# Designing a minibinder against MraZ

The target is the transcriptional regulator MraZ from Chitinophagaceae, or possibly one domain of it. The binding site spans a helical surface, neighbouring strands and a few loop residues.

Target sequence: MASVYGEYKVSMDAKGRLLVPADFRKQLPETDVHTYVVKRGLDNCLTLYILSEWEKLSQQLDEMSAFNPKVQKFKRLFLDGINLVEVDSAGRILIPKPLQEFAGLNKEIVFWAQGNKVEIWDKARKEQYIADQQSEEEDLANELFN

The starting design is a helical minibinder of 83 residues: SHEEEEEEEEVEEELEELLEIIEMLMELAKKTKDKEKAKIFFELILAVIEMMAYIGKEGHPDKSKEIIEIYSEERKEFHKKNQ

Predicted structure:
């Protein structure tokens, strides 16, 4: 298992292209450096999967869906949100417009590798999300000890 | 009003169906001795939770948050027992 870590700051152009960090790509097997899978993530960020990790997930989902209609319905909805993105000759990927809008991506982007997956955040949104989490922890602690 | 109640009921039904899938995945993760399969099951659980959060942001954001917390605790406990 390739466990790749790093928080990288990258710029997104007006069309939605961003550079995949070279230090991230250097840590990947050859089969995983050309194509990635991008989808909506938790908390209005994006999740990026290395292609080989995606293939493991999709195969398991296929096996479960063969005889379970609820899994088959989930699979349809899940795949509808999946985007394969290829790295261009300049080392960039194009984020589809609906995903740019979902995550509020605007110029300054955080590419955050967390081992087995990557989160892609708008920088300002990530900073606000972390600030909100600190406030919520403080509010919960106050409610518990009052 | 009447139309809002019907839309809210449909969202709750979708969330309940997704919860059934999570329960099935959790049972599979608990039964397997294959660490690689267990990781796949937990990643699929997260994918279902992410869909629930997306569907439920108009209706039930607190349920999505509770499910994420339960998943996080179960995953940590699994890794402790298999270390």
């Amino acid at each position: 298992m390739a466990s790749v870590y790093g928080e990288y700051k990258v710029s997104m152009d007006a069309k939605g292209r961003l550079l995949v960090p070279a230090d991230f790509r250097k840590q990947l097997p050859e089969t995983d450096v050309h194509t990635y899978v991008v989808k909506r993530g938790l908390d209005n960020c994006l999740t990026l999967y290395i292609l080989s990790e995606w293939e493991k997930l999709s195969q398991q989902l296929d096996e479960m869906s063969a005889f379970n209609p609820k899994v088959q319905k989930f699979k349809r909805l899940f795949l509808d949100g999946i985007n394969l993105v290829e790295v261009d000759s300049a080392g960039r990927i194009l984020i589809p417009k609906p995903l740019q809008e979902f995550a509020g991506l605007n110029k300054e982007i955080v590419f955050w590798a967390q081992g087995n997956k990557v989160e892609i955040w708008d920088k300002a949104r990530k900073e606000q999300y972390i600030a909100d989490q600190q406030s919520e922890e403080e509010d919960l602690a106050n409610e518990l000890f009052n | 009003s009447h139309e809002e109640e019907e839309e809210e009921e449909e969202v709750e039904e979708e969330l309940e169906e997704l919860l059934e899938i999570i329960e099935m995945l959790m049972e599979l993760a608990k039964k397997t001795k294959d660490k690689e399969k267990a990781k796949i099951f937990f990643e699929l659980i997260l994918a279902v939770i992410e869909m629930m959060a997306y569907i439920g942001k108009e209706g039930h954001p607190d349920k999505s948050k509770e499910i994420i917390e339960i998943y996080s605790e179960e995953r940590k406990e699994f890794h402790k027992k298999n270390q």

All structures and outcomes here are computed, and none has been checked by experiment. Each round makes one replacement in the working design, the best binder so far, and is judged against it.

## Round 1: arginine 75 to lysine

Problem: What does arginine 75 to lysine do in the binder's third helix?

Solution: The replacement is predicted to be neutral. Neither side chain keeps a lasting hold on the target. Binder Lys57 gains a hydrogen bond to target Asn44, without evident benefit, so Arg75 stays.

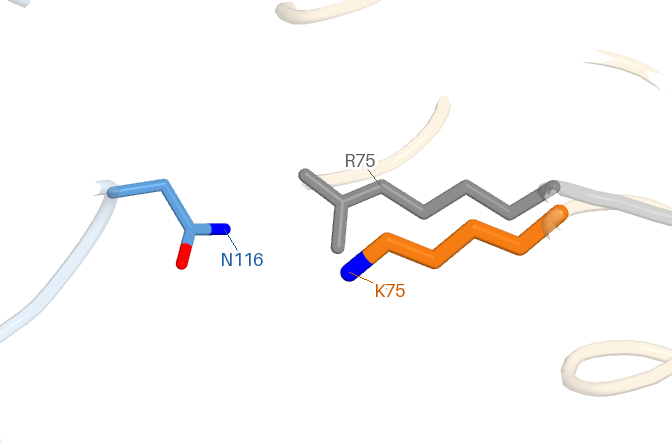
Arginine 75 to lysine beside target Asn116, with the old side chain gray, the new one orange and target residues blue. Each close-up shows one of several predicted models, with close polar atoms joined by dashes; the discussion ignores those that don't recur across predictions.

## Round 2: glutamate 36 to aspartate

Problem: How does glutamate 36 to aspartate fare in the second helix?

Solution: The calculation has no real preference. Glu36 rests against target Met1, a contact the shorter aspartate does not maintain, and binder Glu43 loses its hydrogen bond to target Asn116. Both contacts appear dispensable. The working design is unchanged.

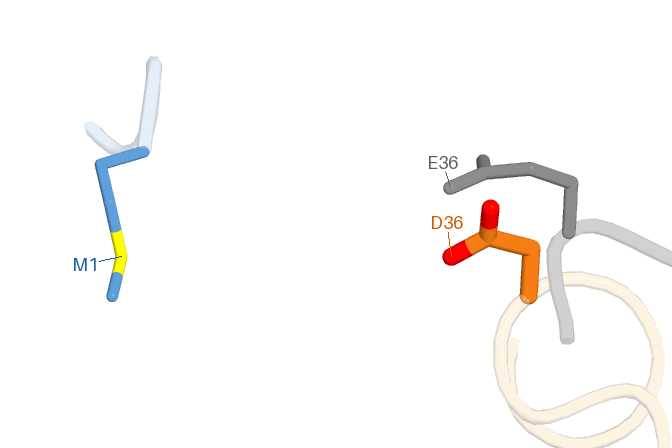
Glutamate 36 to aspartate, with target Met1.

## Round 3: isoleucine 40 to valine

Problem: What follows from isoleucine 40 to valine in the second helix?

Solution: Predicted binding is about the same. Valine is one carbon smaller but still meets target Lys56, Leu57 and Gln60, so either branched side chain seems adequate. Ile40 remains.

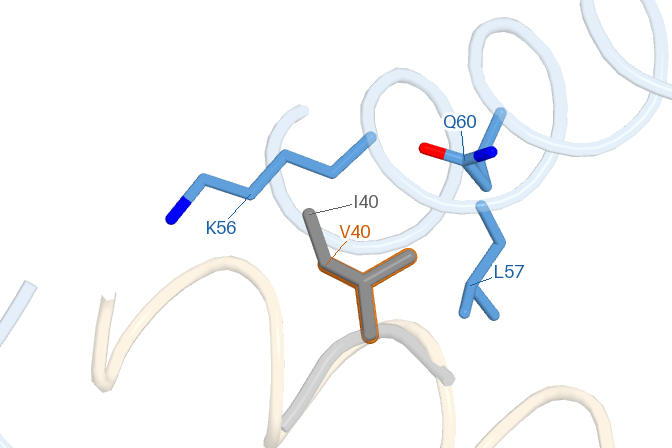
Isoleucine 40 to valine, with target Lys56, Leu57 and Gln60.

## Round 4: lysine 37 to leucine

Problem: What is the effect of lysine 37 to leucine, also in the second helix?

Solution: The complex is predicted to be about as stable as before. Lys37 donates a hydrogen bond to target Gln60, which the nonpolar leucine only grazes. The bond from binder Glu43 to target Asn116 also disappears. Neither seems essential, and Lys37 is retained.

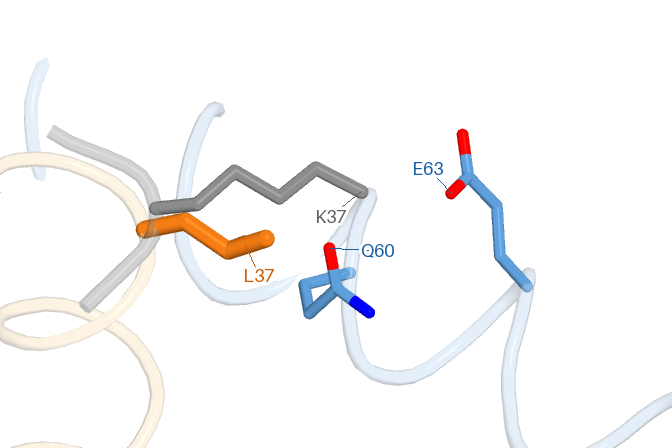
Lysine 37 to leucine, with target Gln60 and Glu63.

## Round 5: leucine 25 to phenylalanine

Problem: How does the first helix take leucine 25 to phenylalanine?

Solution: The predicted effect is neutral. Both hydrophobic side chains lie against target Met64. Binder Leu44 gains contact with target Leu61, while binder Glu20, Glu50 and Ile68 slip from target Lys70, Gly41 and Leu42, respectively. The ring seems to fit without adding anything, and Leu25 stays.

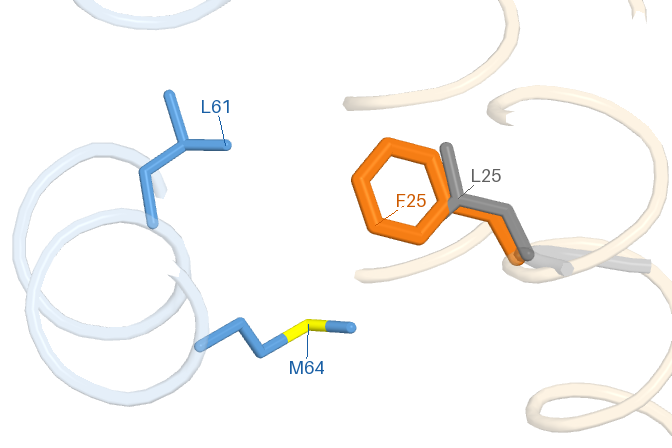
Leucine 25 to phenylalanine, with target Leu61 and Met64.

## Round 6: phenylalanine 41 to tyrosine

Problem: What comes of phenylalanine 41 to tyrosine in the second helix?

Solution: The calculation rates the two about equally. Either ring sits against target Gln60, and the added hydroxyl finds no hydrogen-bond partner on the target. Phe41 is kept.

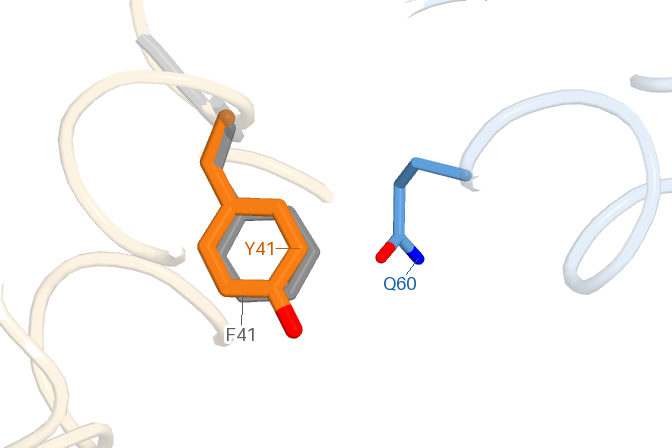
Phenylalanine 41 to tyrosine, with target Gln60.

## Round 7: lysine 65 to arginine

Problem: How does lysine 65 to arginine play out in the third helix?

Solution: Predicted binding hardly changes. The positive charge is preserved, and neither residue consistently reaches the target. The working design keeps Lys65.

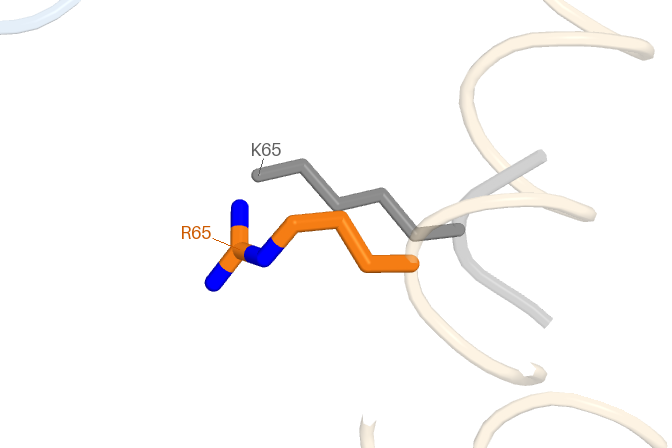
Lysine 65 to arginine, with the old binder laid onto the new pose and no target residue near enough to draw.

## Round 8: leucine 44 to glutamine

Problem: What does leucine 44 to glutamine do in the second helix?

Solution: It is predicted to destabilize the complex severely. Leu44 nestles against target Leu57 and Gln60, whereas the variant cannot be placed reliably on the target, leaving its contacts unknown. A polar amide probably pays too high a price for giving up water beside a leucine. Leu44 stays.

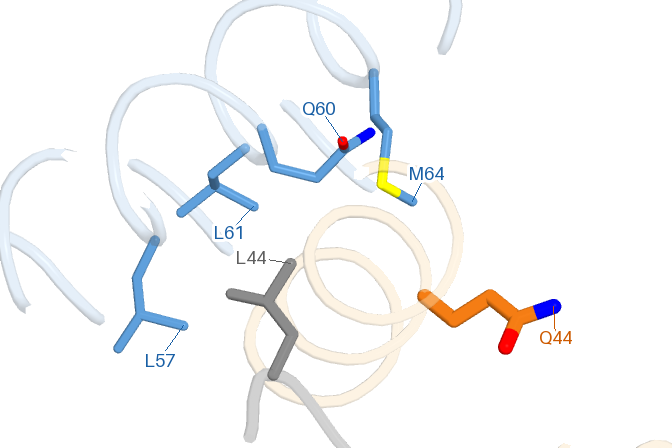
Leucine 44 to glutamine, with the variant laid onto the earlier design's pose and target Leu57, Gln60, Leu61 and Met64 drawn.

## Round 9: isoleucine 68 to tyrosine

Problem: What is the effect of isoleucine 68 to tyrosine in the third helix?

Solution: The variant is predicted to bind more tightly. Both residues contact target Leu42, though the broad ring may cover it better. Binder Glu50 also gains a hydrogen bond to target Thr47. Against that, binder Ile21 leaves target Val71, and binder Glu43 loses its bond to target Asn116 and lies near the likewise negative target Glu53. The source of the gain is therefore uncertain. Tyr68 enters the working design.

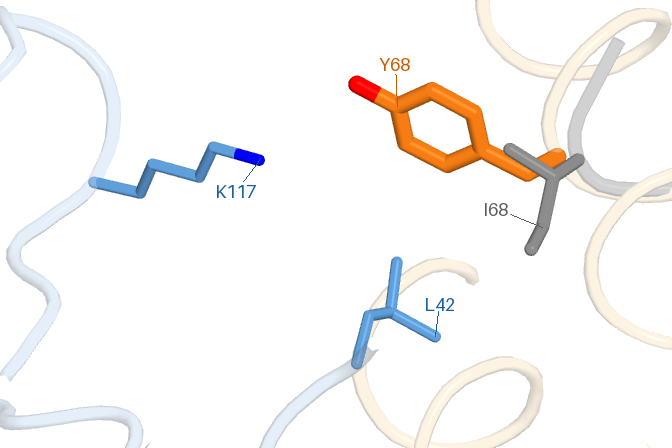
Isoleucine 68 to tyrosine, with target Leu42 and Lys117.

## Round 10: glutamate 43 to aspartate

Problem: What follows from glutamate 43 to aspartate in the second helix?

Solution: The calculation favors it. Like glutamate, aspartate touches target Leu57 and sits near target Glu53, so the like charges remain close. Elsewhere, binder Glu17, Ile21 and Ile49 pick up contacts with target Lys70, Val71 and Leu42, respectively. The shorter side chain may let the helices settle more snugly. Asp43 is carried forward with Tyr68.

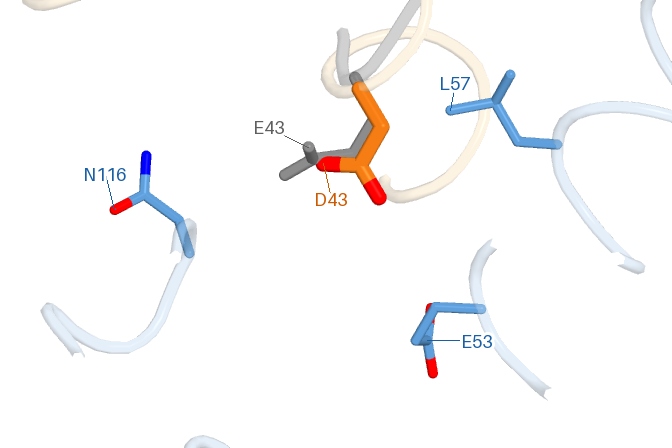
Glutamate 43 to aspartate, with target Glu53, Leu57 and Asn116.

## Round 11: glutamate 50 to histidine

Problem: How does glutamate 50 to histidine fare in the second helix?

Solution: The replacement is predicted to be strongly deleterious. Glu50 forms a salt bridge with target Lys39, hydrogen-bonds to Thr47 and lies against Gly41 and Leu42. Histidine still touches Leu42 and Thr47 but makes neither polar link. Losing the carboxylate is the likely cause, and Glu50 remains.

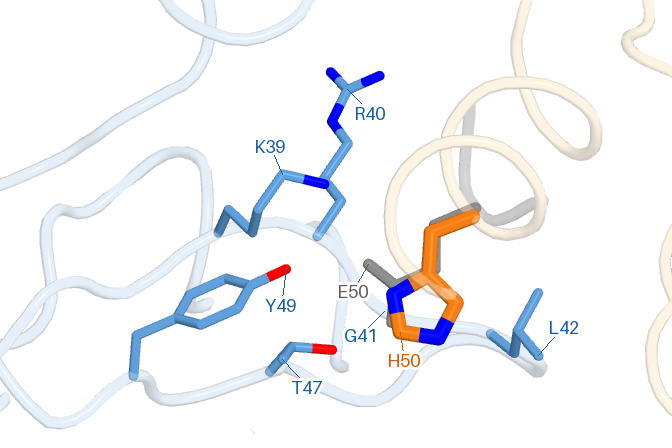
Glutamate 50 to histidine, with target Lys39, Arg40, Gly41, Leu42, Thr47 and Tyr49.

## Round 12: leucine 25 to asparagine

Problem: What comes of leucine 25 to asparagine in the first helix?

Solution: Weaker binding is predicted. Asparagine keeps leucine's contact with target Met64 and adds a hydrogen bond to target Gln60. Binder Lys39 gains a salt bridge to target Glu53, and binder Tyr71 a hydrogen bond to target Asn116. However, binder Lys37 and Leu44 lose hold of Gln60, and binder Ile21 parts from target Lys70. Since phenylalanine is tolerated here, hydrophobic cover for Met64 seems worth more than the new polar links. Leu25 is retained.

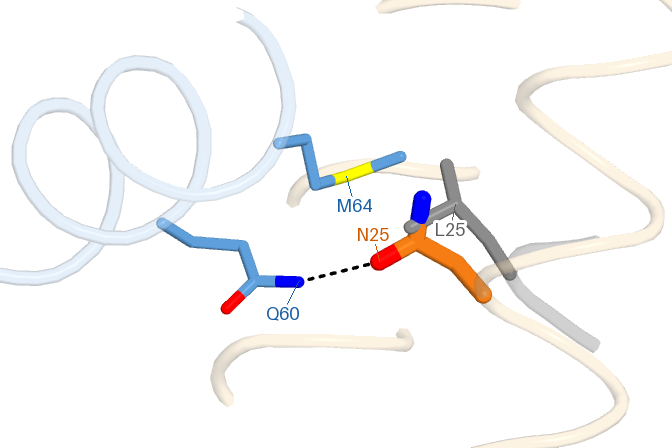
Leucine 25 to asparagine, with target Gln60 and Met64.

## Round 13: glutamate 66 to lysine

Problem: What does glutamate 66 to lysine do in the third helix?

Solution: The charge reversal is predicted to be neutral. Neither residue engages the target persistently. Binder Glu14 gains a salt bridge with target Lys73, and binder Tyr54 meets target Gly41, to no clear advantage. Glu66 stays.

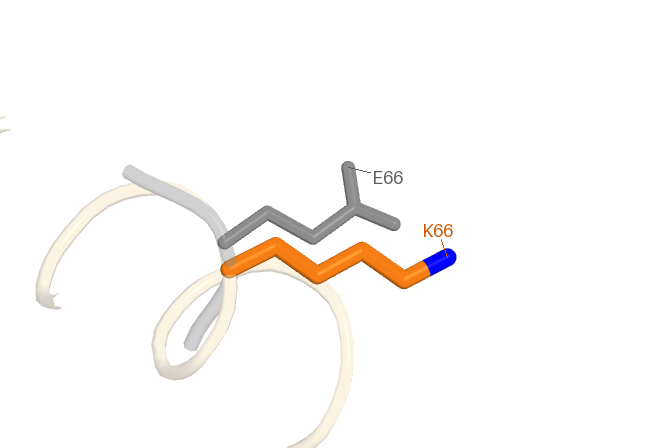
Glutamate 66 to lysine, with no target residue near enough to draw.

## Round 14: glutamate 50 to alanine

Problem: How does the second helix take glutamate 50 to alanine?

Solution: The calculation heavily disfavors it. Alanine only brushes target Lys39, Gly41 and Leu42, giving up the salt bridge and the bond to Thr47. A hydrogen bond that the working design makes from Tyr68 to target Lys117 also goes. With both a small residue and a bulky one faring badly, the missing carboxylate is a better explanation than crowding. Glu50 is kept.

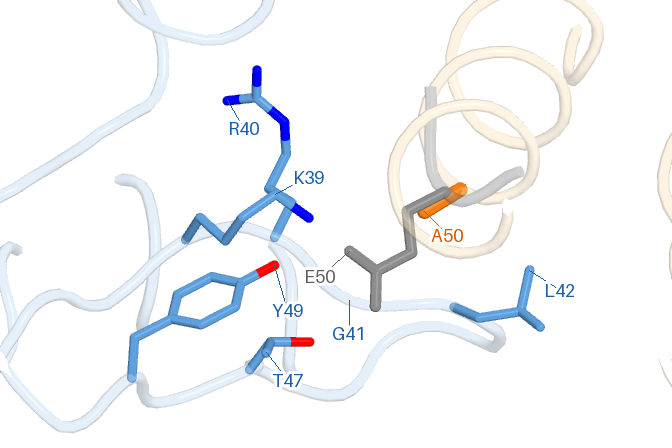
Glutamate 50 to alanine, with target Lys39, Arg40, Gly41, Leu42, Thr47 and Tyr49.

## Round 15: lysine 39 to leucine

Problem: What is the effect of lysine 39 to leucine in the binder's second helix?

Solution: Predicted stability is essentially unchanged. Neither side chain stays in touch with the target, which may explain why the charge is expendable. The working design keeps its Lys39.

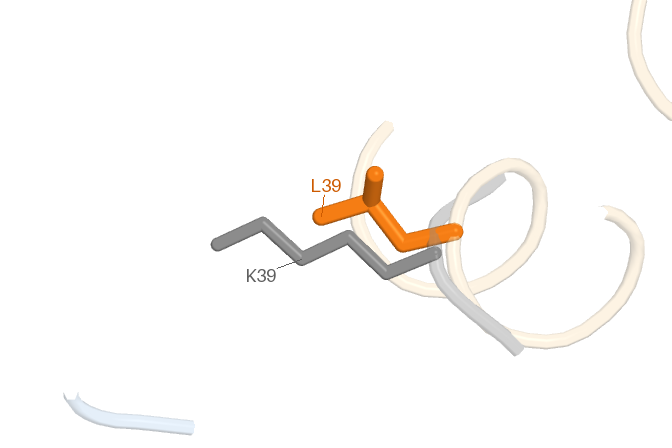
Binder lysine 39 to leucine, with no target residue near enough to draw.

## Round 16: glutamate 17 to aspartate

Problem: What follows from glutamate 17 to aspartate in the first helix?

Solution: The calculation favors neither. Glu17 leans on target Lys70 and forms a salt bridge with Lys73. The shorter aspartate keeps the Lys70 contact and moves its salt bridge to that residue, apparently an even trade. Glu17 remains.

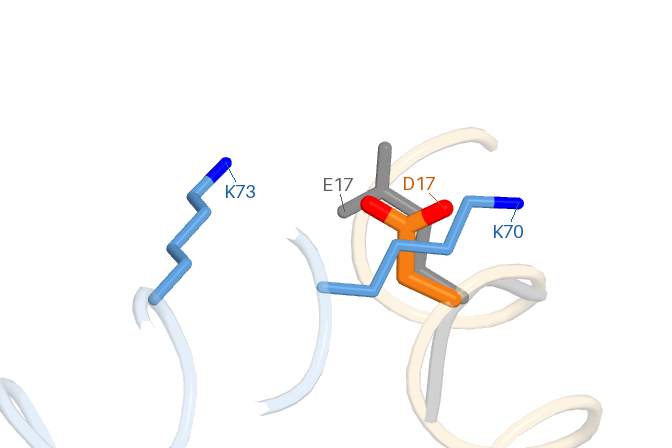
Glutamate 17 to aspartate, with target Lys70 and Lys73.

## The final design

The best design carries isoleucine 68 to tyrosine and glutamate 43 to aspartate. It is predicted to bind much more tightly than the starting design, with a confidently modelled interface.

Final sequence: SHEEEEEEEEVEEELEELLEIIEMLMELAKKTKDKEKAKIFFDLILAVIEMMAYIGKEGHPDKSKEIYEIYSEERKEFHKKNQ

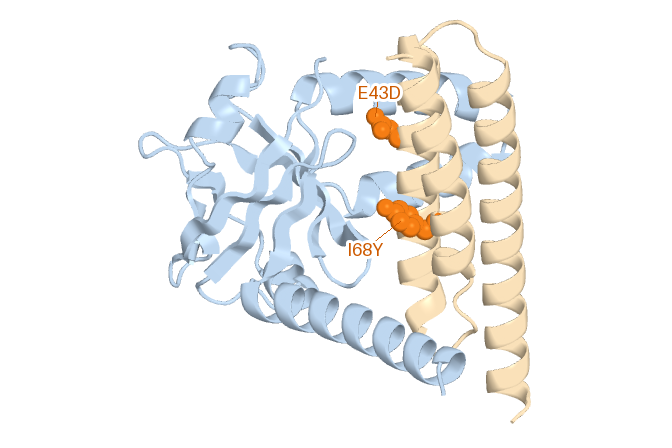
The whole final complex, with the target pale blue, the binder pale orange and the side chains that differ from the start as orange spheres.

## What MraZ wants from a binder

The predictions most strongly favor keeping two residues of the binder's second helix: Glu50, whose carboxylate reaches target Lys39 and Thr47, and hydrophobic Leu44, against target Leu57, Gln60 and Leu61. They also favor leucine or phenylalanine at position 25 beside target Met64, tyrosine over isoleucine at 68 beside target Leu42 and Lys117, and aspartate over glutamate at 43.

Binder Ile21, Ala47, Val48 and Met51 cover the hydrophobic patch around target Phe74 and Phe78, and binder Tyr54 meets target Arg40 and Phe102, though no round tests these positions. Either acid serves at 17, facing the target's lysines, as does isoleucine or valine at 40 and phenylalanine or tyrosine at 41. The replacements tried at 36, 37, 39, 65, 66 and 75 make little predicted difference.

The calculations argue against removing the carboxylate at 50 or putting a polar amide at 44 or 25, even when, as at 25, it brings a new hydrogen bond.